# Designing a minibinder against a bacterial pentapeptide repeat protein

A tryptophan offers its broad, flat ring from a loop at one end of this binding site. The target is a bacterial pentapeptide repeat-containing protein, and its partner here is a 69-residue minibinder with two helices joined by a long loop.

Target sequence: MSNKNHLEILKMGAEKWNSWRKENPHETPDFSWANLPEMDLQNYNFKNANLKLAFCKSCNFTNANFENANLYGANFENANCSNANFSGANLEGALIKNAILKNSNLSDCNFRLVNLEGSNLQGADLSGSKKLKIDQISRVSTLYEAKLSERITEKLLAISPHLFRKSNQ

Starting binder: MTKEEADQVREEMEKALEDLAEIFAPVDDEPDSLEITPDKIYREEAKQRAYDIVAGGTEKVHEYEKEQQ

Computed backbone of the complex, before any changes:
Amino acid sequence: MSNKNHLEILKMGAEKWNSWRKENPHETPDFSWANLPEMDLQNYNFKNANLKLAFCKSCNFTNANFENANLYGANFENANCSNANFSGANLEGALIKNAILKNSNLSDCNFRLVNLEGSNLQGADLSGSKKLKIDQISRVSTLYEAKLSERITEKLLAISPHLFRKSNQ
Amino acid sequence: MTKEEADQVREEMEKALEDLAEIFAPVDDEPDSLEITPDKIYREEAKQRAYDIVAGGTEKVHEYEKEQQ
């Protein structure tokens, strides 16, 4: 279960949270099973944090840092993760349905069993993705300007070329 | 809901993901295929059931914890 002290500091805002992270670089934030819906968490540093099975539906994570975070089974449905850094994160089983991941760094993430349905991956970096299947990535709303492996790109262009086209906005 | 019922929902959510991981373990590194087979249908249905359990469970636990605050 989540750490109560970490939750208290989290609620003090990004500047206080990020200052605490800088002063405590070896502490692993624990937000496992945390109840964090509809929060404004933009610019928060969650590097290496444990968000296993956290409830983060409809959060604003714009510019947040999730580098190497544990997001196993986390609920990010309808979240705004624009420009967020997920590099190296474990997303296994995560619910990312209808999320905004525009210009996010998703490099080297574990996508095993991730629900990406309806998500916006415009400009996202998915290089080095692990366990990413065509039936997951084909269900997104857009991959316009996204970075994918050549193999996945070729397969998607054959079955769903519209994903790579610029939308009406 | 009681604390015990919320704990049971949490256990069901973890179990759903663990069971799904075991179901997909044999095909993790296999190339994608567009062929529709009985095994593929079974796995897709299992995946959808697990997503529903986790999504519904997180909402139930959320409502329980909101009432405790």
């Amino acid at each position: 279960m989540s750490n109560k002290n970490h939750l208290e500091i989290l609620k003090m805002g990004a500047e206080k949270w990020n200052s605490w992270r800088k002063e405590n670089p070896h502490e692993t934030p624990d937000f496992s099973w945390a109840n964090l819906p509809e929060m404004d968490l933009q610019n928060y540093n969650f590097k290496n944090a444990n968000l296993k099975l956290a409830f983060c539906k409809s959060c604003n994570f714009t510019n947040a840092n999730f580098e190497n975070a544990n997001l196993y089974g986390a609920n990010f449905e309808n979240a705004n993760c624009s420009n967020a850094n997920f590099s190296g994160a474990n997303l296994e089983g995560a619910l990312i349905k209808n999320a905004i991941l525009k210009n996010s760094n998703l490099s080297d993430c574990n996508f095993r069993l991730v629900n990406l349905e309806g998500s916006n991956l415009q400009g996202a970096d998915l290089s080095g993705s692990k366990k990413l299947k065509i039936d997951q990535i084909s269900r997104v709303s857009t991959l316009y300007e996204a970075k994918l492996s050549e193999r996945i790109t070729e397969k998607l262009l054959a079955i769903s070329p519209h994903l790579f086209r610029k939308s009406n906005q | 809901m009681t604390k015990e019922e919320a704990d049971q929902v949490r256990e069901e959510m973890e179990k759903a993901l663990e069971d799904l991981a075991e179901i997909f373990a044999p095909v993790d590194d296999e190339p994608d295929s567009l062929e529709i087979t009985p095994d593929k249908i079974y796995r897709e249905e299992a995946k959808q059931r697990a997503y529903d359990i986790v999504a519904g469970g997180t909402e139930k636990v959320h409502e329980y914890e909101k009432e405790q605050q």

All structures here are predicted, and every gain or loss in binding is computed from them rather than measured. Each design makes one change to the binder and is compared with the running best, initially the starting sequence.

## 1. What does changing Lys3 to Glu do?

Result: The design ranks better and becomes the running best. Neither side chain makes steady contact with the target from this spot in the first helix, and binder Val27 loses a backbone hydrogen bond to target Lys133. The contacts do not explain the gain.

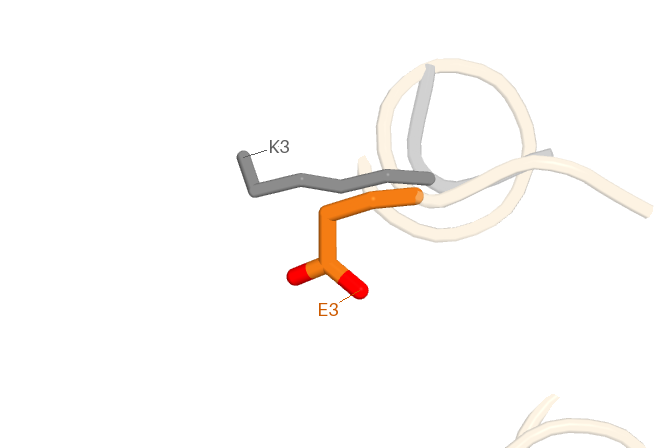
Lys3 to Glu, with no target residue close enough to draw; close-ups show the old side chain in gray, the new in orange and target residues in blue. Dashes in these pictures mark polar contacts in a single prediction; only those that persist from model to model count as bonds in the text.

## 2. How does Arg10 to Trp fare?

Result: Predicted binding is far weaker, so Arg10 stays. From the first helix, the arginine lies against target Met1 and Trp33. With tryptophan, the binder has no reliable placement, perhaps because a rigid ring cannot follow the path of a long, flexible side chain.

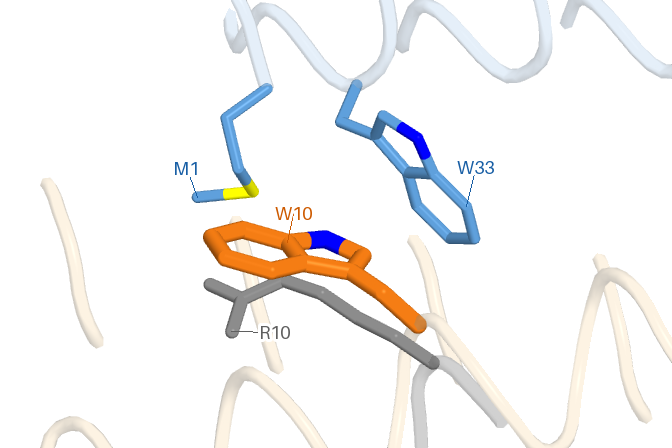
Arg10 to Trp, with target Met1 and Trp33.

## 3. What follows from Leu17 to His?

Result: This design scores far below the running best. Leu17, in the first helix, rests on the ring of target Tyr72. Histidine leaves the binding arrangement uncertain, which suggests that this patch favors a nonpolar partner.

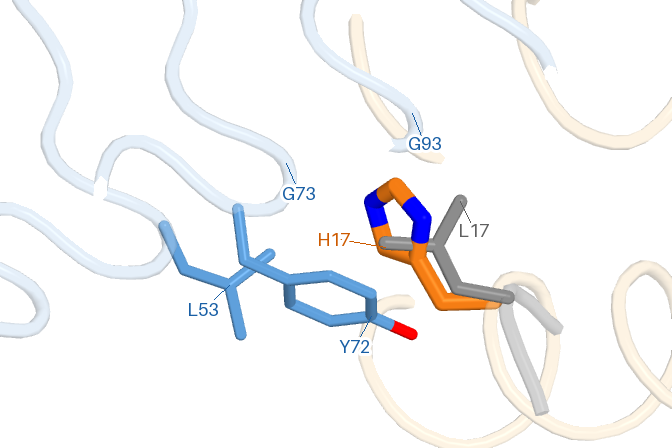
Leu17 to His, with target Leu53, Tyr72, Gly73 and Gly93.

## 4. What about Arg10 to Glu?

Result: It ranks far worse, and no dependable complex emerges. Glutamate shortens the side chain that meets target Met1 and Trp33 and reverses its charge. Aromatic faces generally attract positive groups, so both reach and charge may matter.

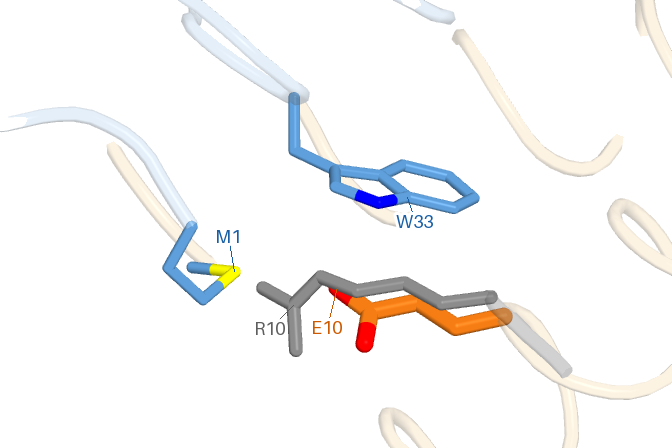
Arg10 to Glu, overlaid on the earlier design's pose, with target Met1 and Trp33.

## 5. Where does Val54 to Trp rank?

Result: It falls far below the running best. Val54, in the second helix, sits against target Leu95. Tryptophan keeps that contact, reaches target Trp33, Leu53 and Gly73, and hydrogen-bonds to the Gly73 backbone. Touching more of the target is no guarantee of a better design, and the large ring may crowd a space suited to valine.

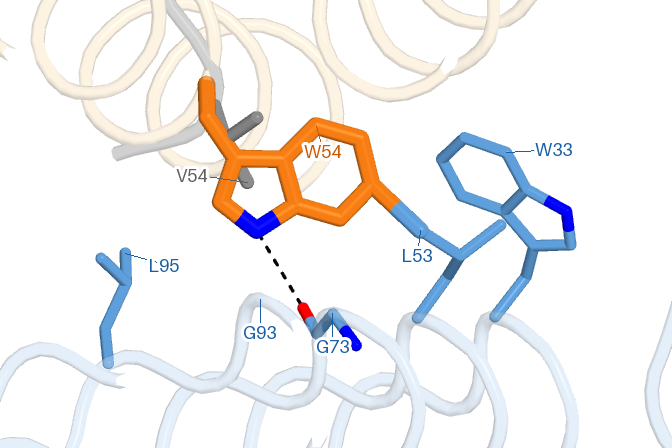
Val54 to Trp, with target Trp33, Leu53, Gly73, Gly93 and Leu95.

## 6. What is the effect of Glu14 to Tyr?

Result: Modelled binding is much weaker. Glu14, in the first helix, forms a salt bridge with target Lys52 and leans on target Leu53. With tyrosine, the model cannot place the binder with confidence. The missing negative charge is a likely cause, though added bulk could contribute.

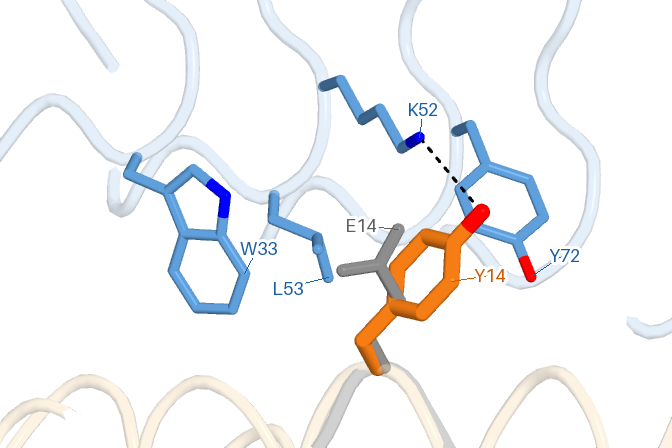
Glu14 to Tyr, with target Trp33, Lys52, Leu53 and Tyr72.

## 7. How does Gln8 to Glu compare?

Result: It scores above the running best and takes its place, so Glu8 is carried forward with Glu3. This first-helix position has no lasting target contact before or after. Both retained changes make the binder more negative, which might suit a site rich in lysine and arginine, but no direct contact accounts for the gain.

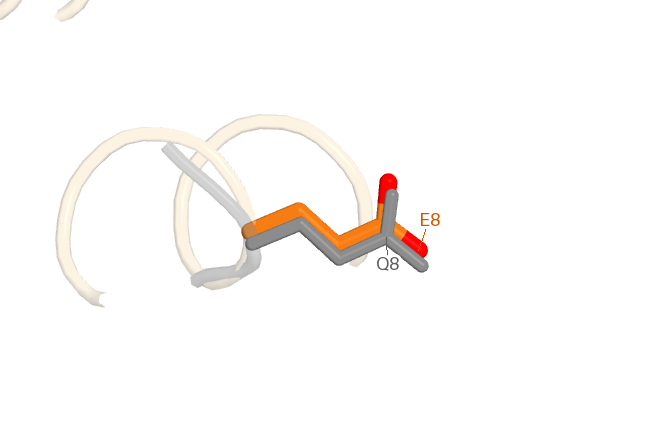
Gln8 to Glu, with no target residue near enough to be shown.

## 8. What happens with Asp52 to Asn?

Result: The design ranks worse, and Asp52 remains. Neither residue steadily touches the target from this second-helix position, so contacts offer no explanation. The change removes a negative charge while keeping nearly the same shape, which fits a possible preference for a more acidic binder.

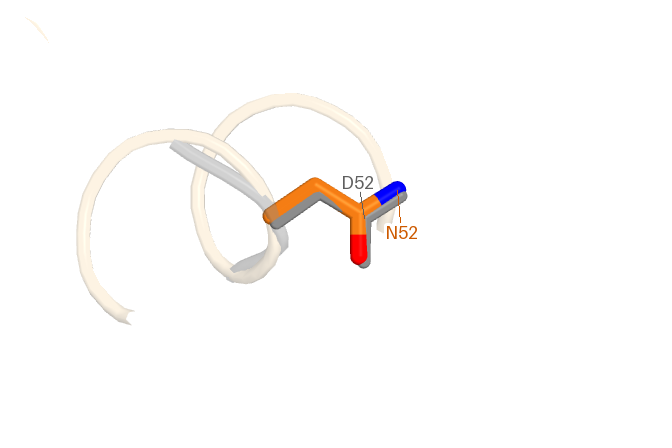
Asp52 to Asn, with no target residue within drawing range.

## 9. Where does Ala25 to Val land?

Result: It scores far below the running best. Ala25, near the end of the first helix, only grazes target Arg112, and the valine design has no trustworthy pose. Valine is bulkier and less comfortable in a helix, and either property could be responsible.

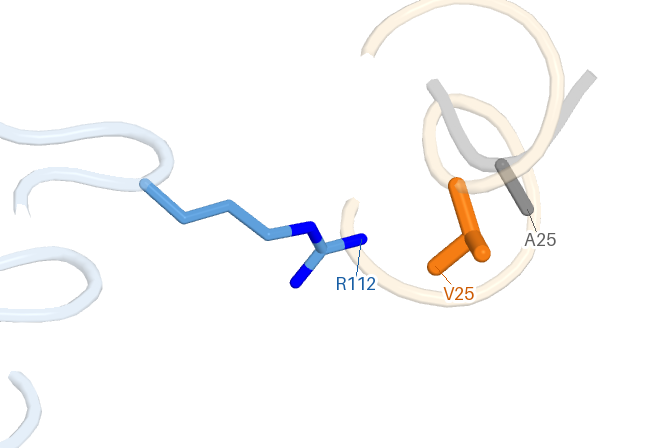
Ala25 to Val, with target Arg112.

## 10. What does Arg10 to Leu bring?

Result: Predicted binding is far weaker, with the binder's placement unresolved. Leucine might seem a natural partner for target Met1 and Trp33, but it does no more to replace arginine than tryptophan or glutamate does. All three lack its combination of a long, flexible chain and a positive tip.

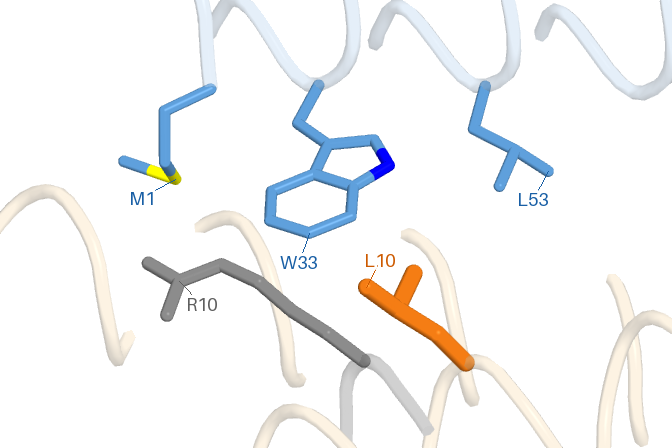
Arg10 to Leu, with target Met1, Trp33 and Leu53.

## 11. How does Ala55 to Val perform?

Result: It ranks far worse. Ala55, in the second helix, brushes target Asn75 and Leu95, while valine brushes only Leu95. Elsewhere, binder Glu14 leaves target Leu53, binder Val54 leaves target Leu95, and binder Tyr51 loses its hydrogen bond to the backbone of target Val114. The extra bulk may stop the helices from seating closely.

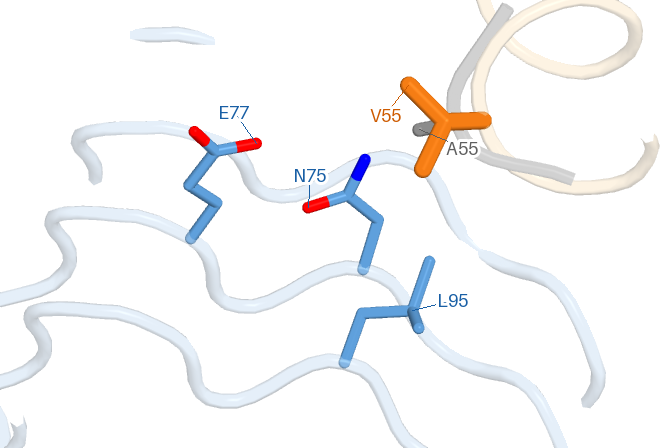
Ala55 to Val, with target Asn75, Glu77 and Leu95.

## 12. What comes of Leu20 to Phe?

Result: The design scores far below the running best. Leu20, in the first helix, nestles against target Leu113, whereas phenylalanine yields no convincing complex. Both side chains are hydrophobic, so size or shape is the likelier problem.

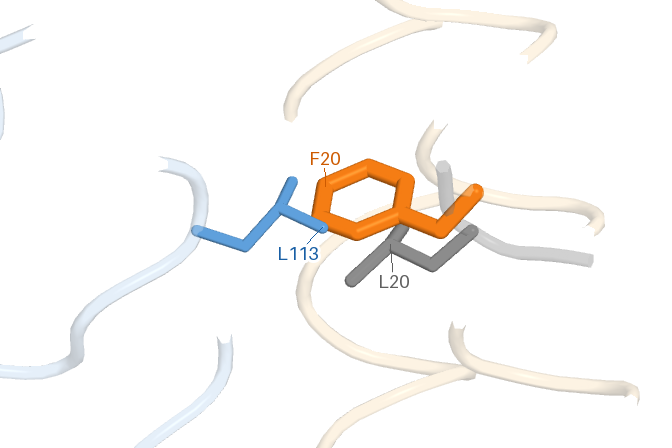
Leu20 to Phe, with target Leu113.

## 13. And Ala55 to Asn?

Result: This design ranks far worse. Asparagine could in principle hydrogen-bond to target Asn75, which alanine only skims, but the binder's position becomes uncertain. A polar and a nonpolar replacement both cost heavily, suggesting that there is room for little more than a methyl group.

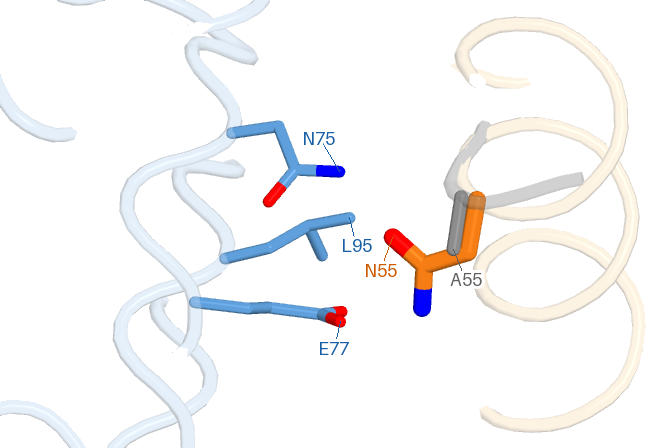
Ala55 to Asn, overlaid on the earlier design's pose, with target Asn75, Glu77 and Leu95.

## 14. What is the outcome of Met13 to Phe?

Result: Computed binding is much weaker. Met13 lies against target Trp33, one helical turn from binder Arg10. Phenylalanine offers the possibility of ring stacking, yet no reliable pose results. Methionine's flexibility probably lets it fit where a stiff ring cannot.

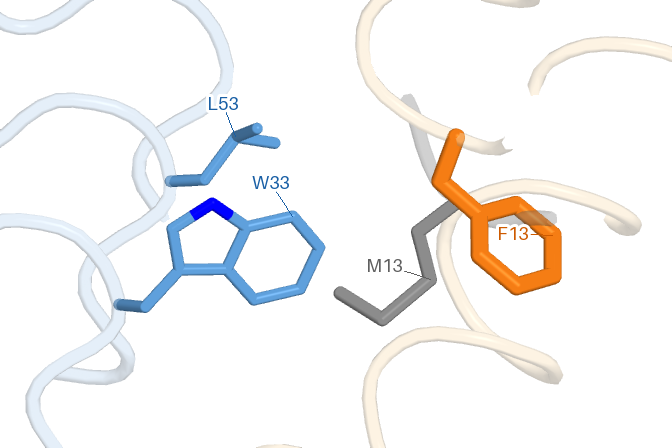
Met13 to Phe, with target Trp33 and Leu53.

## 15. What does His62 to Gly do?

Result: It ranks worse, and His62 is kept. Late in the second helix, the histidine hydrogen-bonds to target Asn35 and rests against Asn35, Pro37 and Phe55. Glycine makes only glancing contact with target Trp33 and Asn35, and the binder shifts.

Binder Phe24 gains contact with target Lys133 and Gln136, including a backbone hydrogen bond to Lys133. However, binder Glu14 parts from target Lys52 and Leu53, and binder Ala21 loses its backbone hydrogen bond to target Arg112. The histidine appears to help hold the whole binder in position.

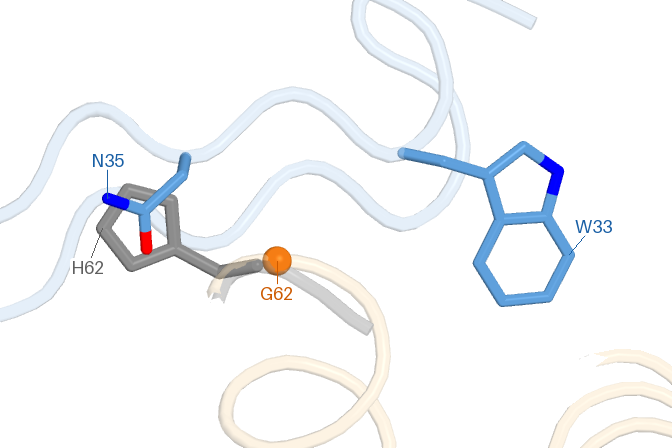
His62 to Gly, with the old binder overlaid on the new pose, beside target Trp33 and Asn35.

## 16. How does Arg10 to Trp fare with Glu8 present?

Result: It again scores far below the running best. The arginine's fit against target Met1 and Trp33 gives way to an uncertain complex, so the nearby glutamate does not rescue this change.

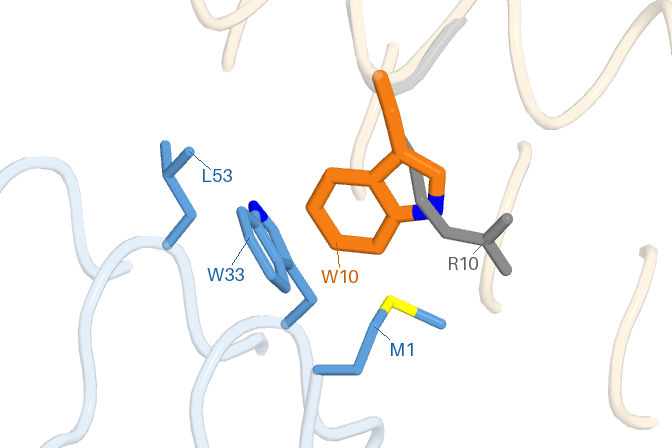
Arg10 to Trp, with target Met1, Trp33 and Leu53.

## 17. What follows from Thr58 to Asn?

Result: Predicted binding is far stronger, and this design becomes the running best. Thr58, in the second helix, touches target Phe55 and hydrogen-bonds to target Asn75. Asparagine does both and also packs against Asn75, its longer amide side chain plausibly fitting this partly polar surface better.

Binder Lys47 gains contact with target Leu113. The gain comes despite binder Glu59 leaving target Phe55 and the loss of hydrogen bonds from binder Tyr51 to the target Val114 backbone and from binder His62 to target Asn35.

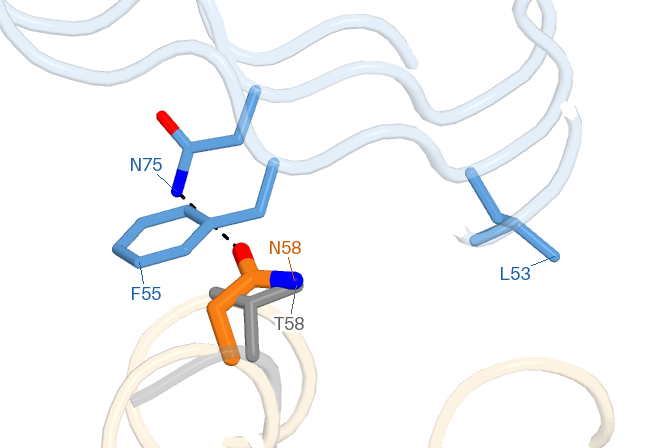
Thr58 to Asn, with target Leu53, Phe55 and Asn75.

## The best design and what the target favors

The best design overall combines Lys3 to Glu, Gln8 to Glu and Thr58 to Asn. It ranks far better than the start, and its interface is predicted with confidence.

Final binder: MTEEEADEVREEMEKALEDLAEIFAPVDDEPDSLEITPDKIYREEAKQRAYDIVAGGNEKVHEYEKEQQ

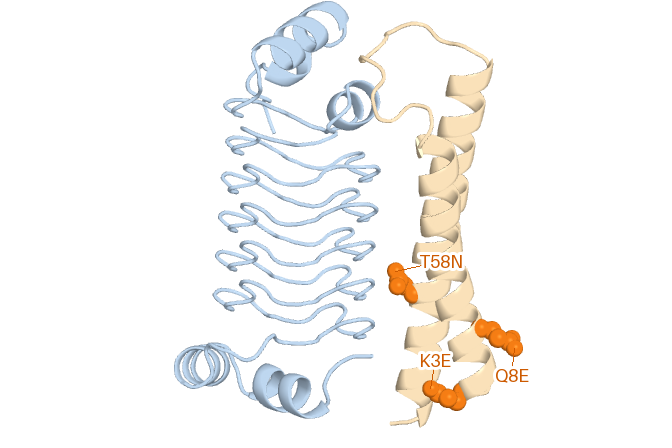
The whole final complex, with the target in pale blue, the binder in pale orange and the changed side chains Glu3, Glu8 and Asn58 as orange spheres.

On the first helix, the predictions favor long, flexible Arg10 and Met13 against target Trp33, and acidic Glu14 beside target Lys52. Nonpolar Leu17 and Leu20 suit target Tyr72 and Leu113, respectively.

On the second helix, they favor compact Val54 against target Leu95, the amide of Asn58 at target Asn75, and the ring of His62 against target Pro37 and Phe55. Acidic residues are preferred at binder positions 3, 8 and 52, although these make no steady contact.

Other parts of the modelled interface go untested. Binder Tyr51 lies against target Leu95 and Asn115, while binder Asp28, Asp32, Glu44, Lys47 and Glu59 form salt bridges with target Arg112, Arg151, Arg139, Asp135 and Lys57, respectively.

The predictions argue against enlarging binder Ala25 or Ala55, replacing Arg10, or stripping position 62 of its side chain. They also disfavor the rings tried at binder positions 13, 14, 17, 20 and 54, where a close fit appears to count for more than added bulk.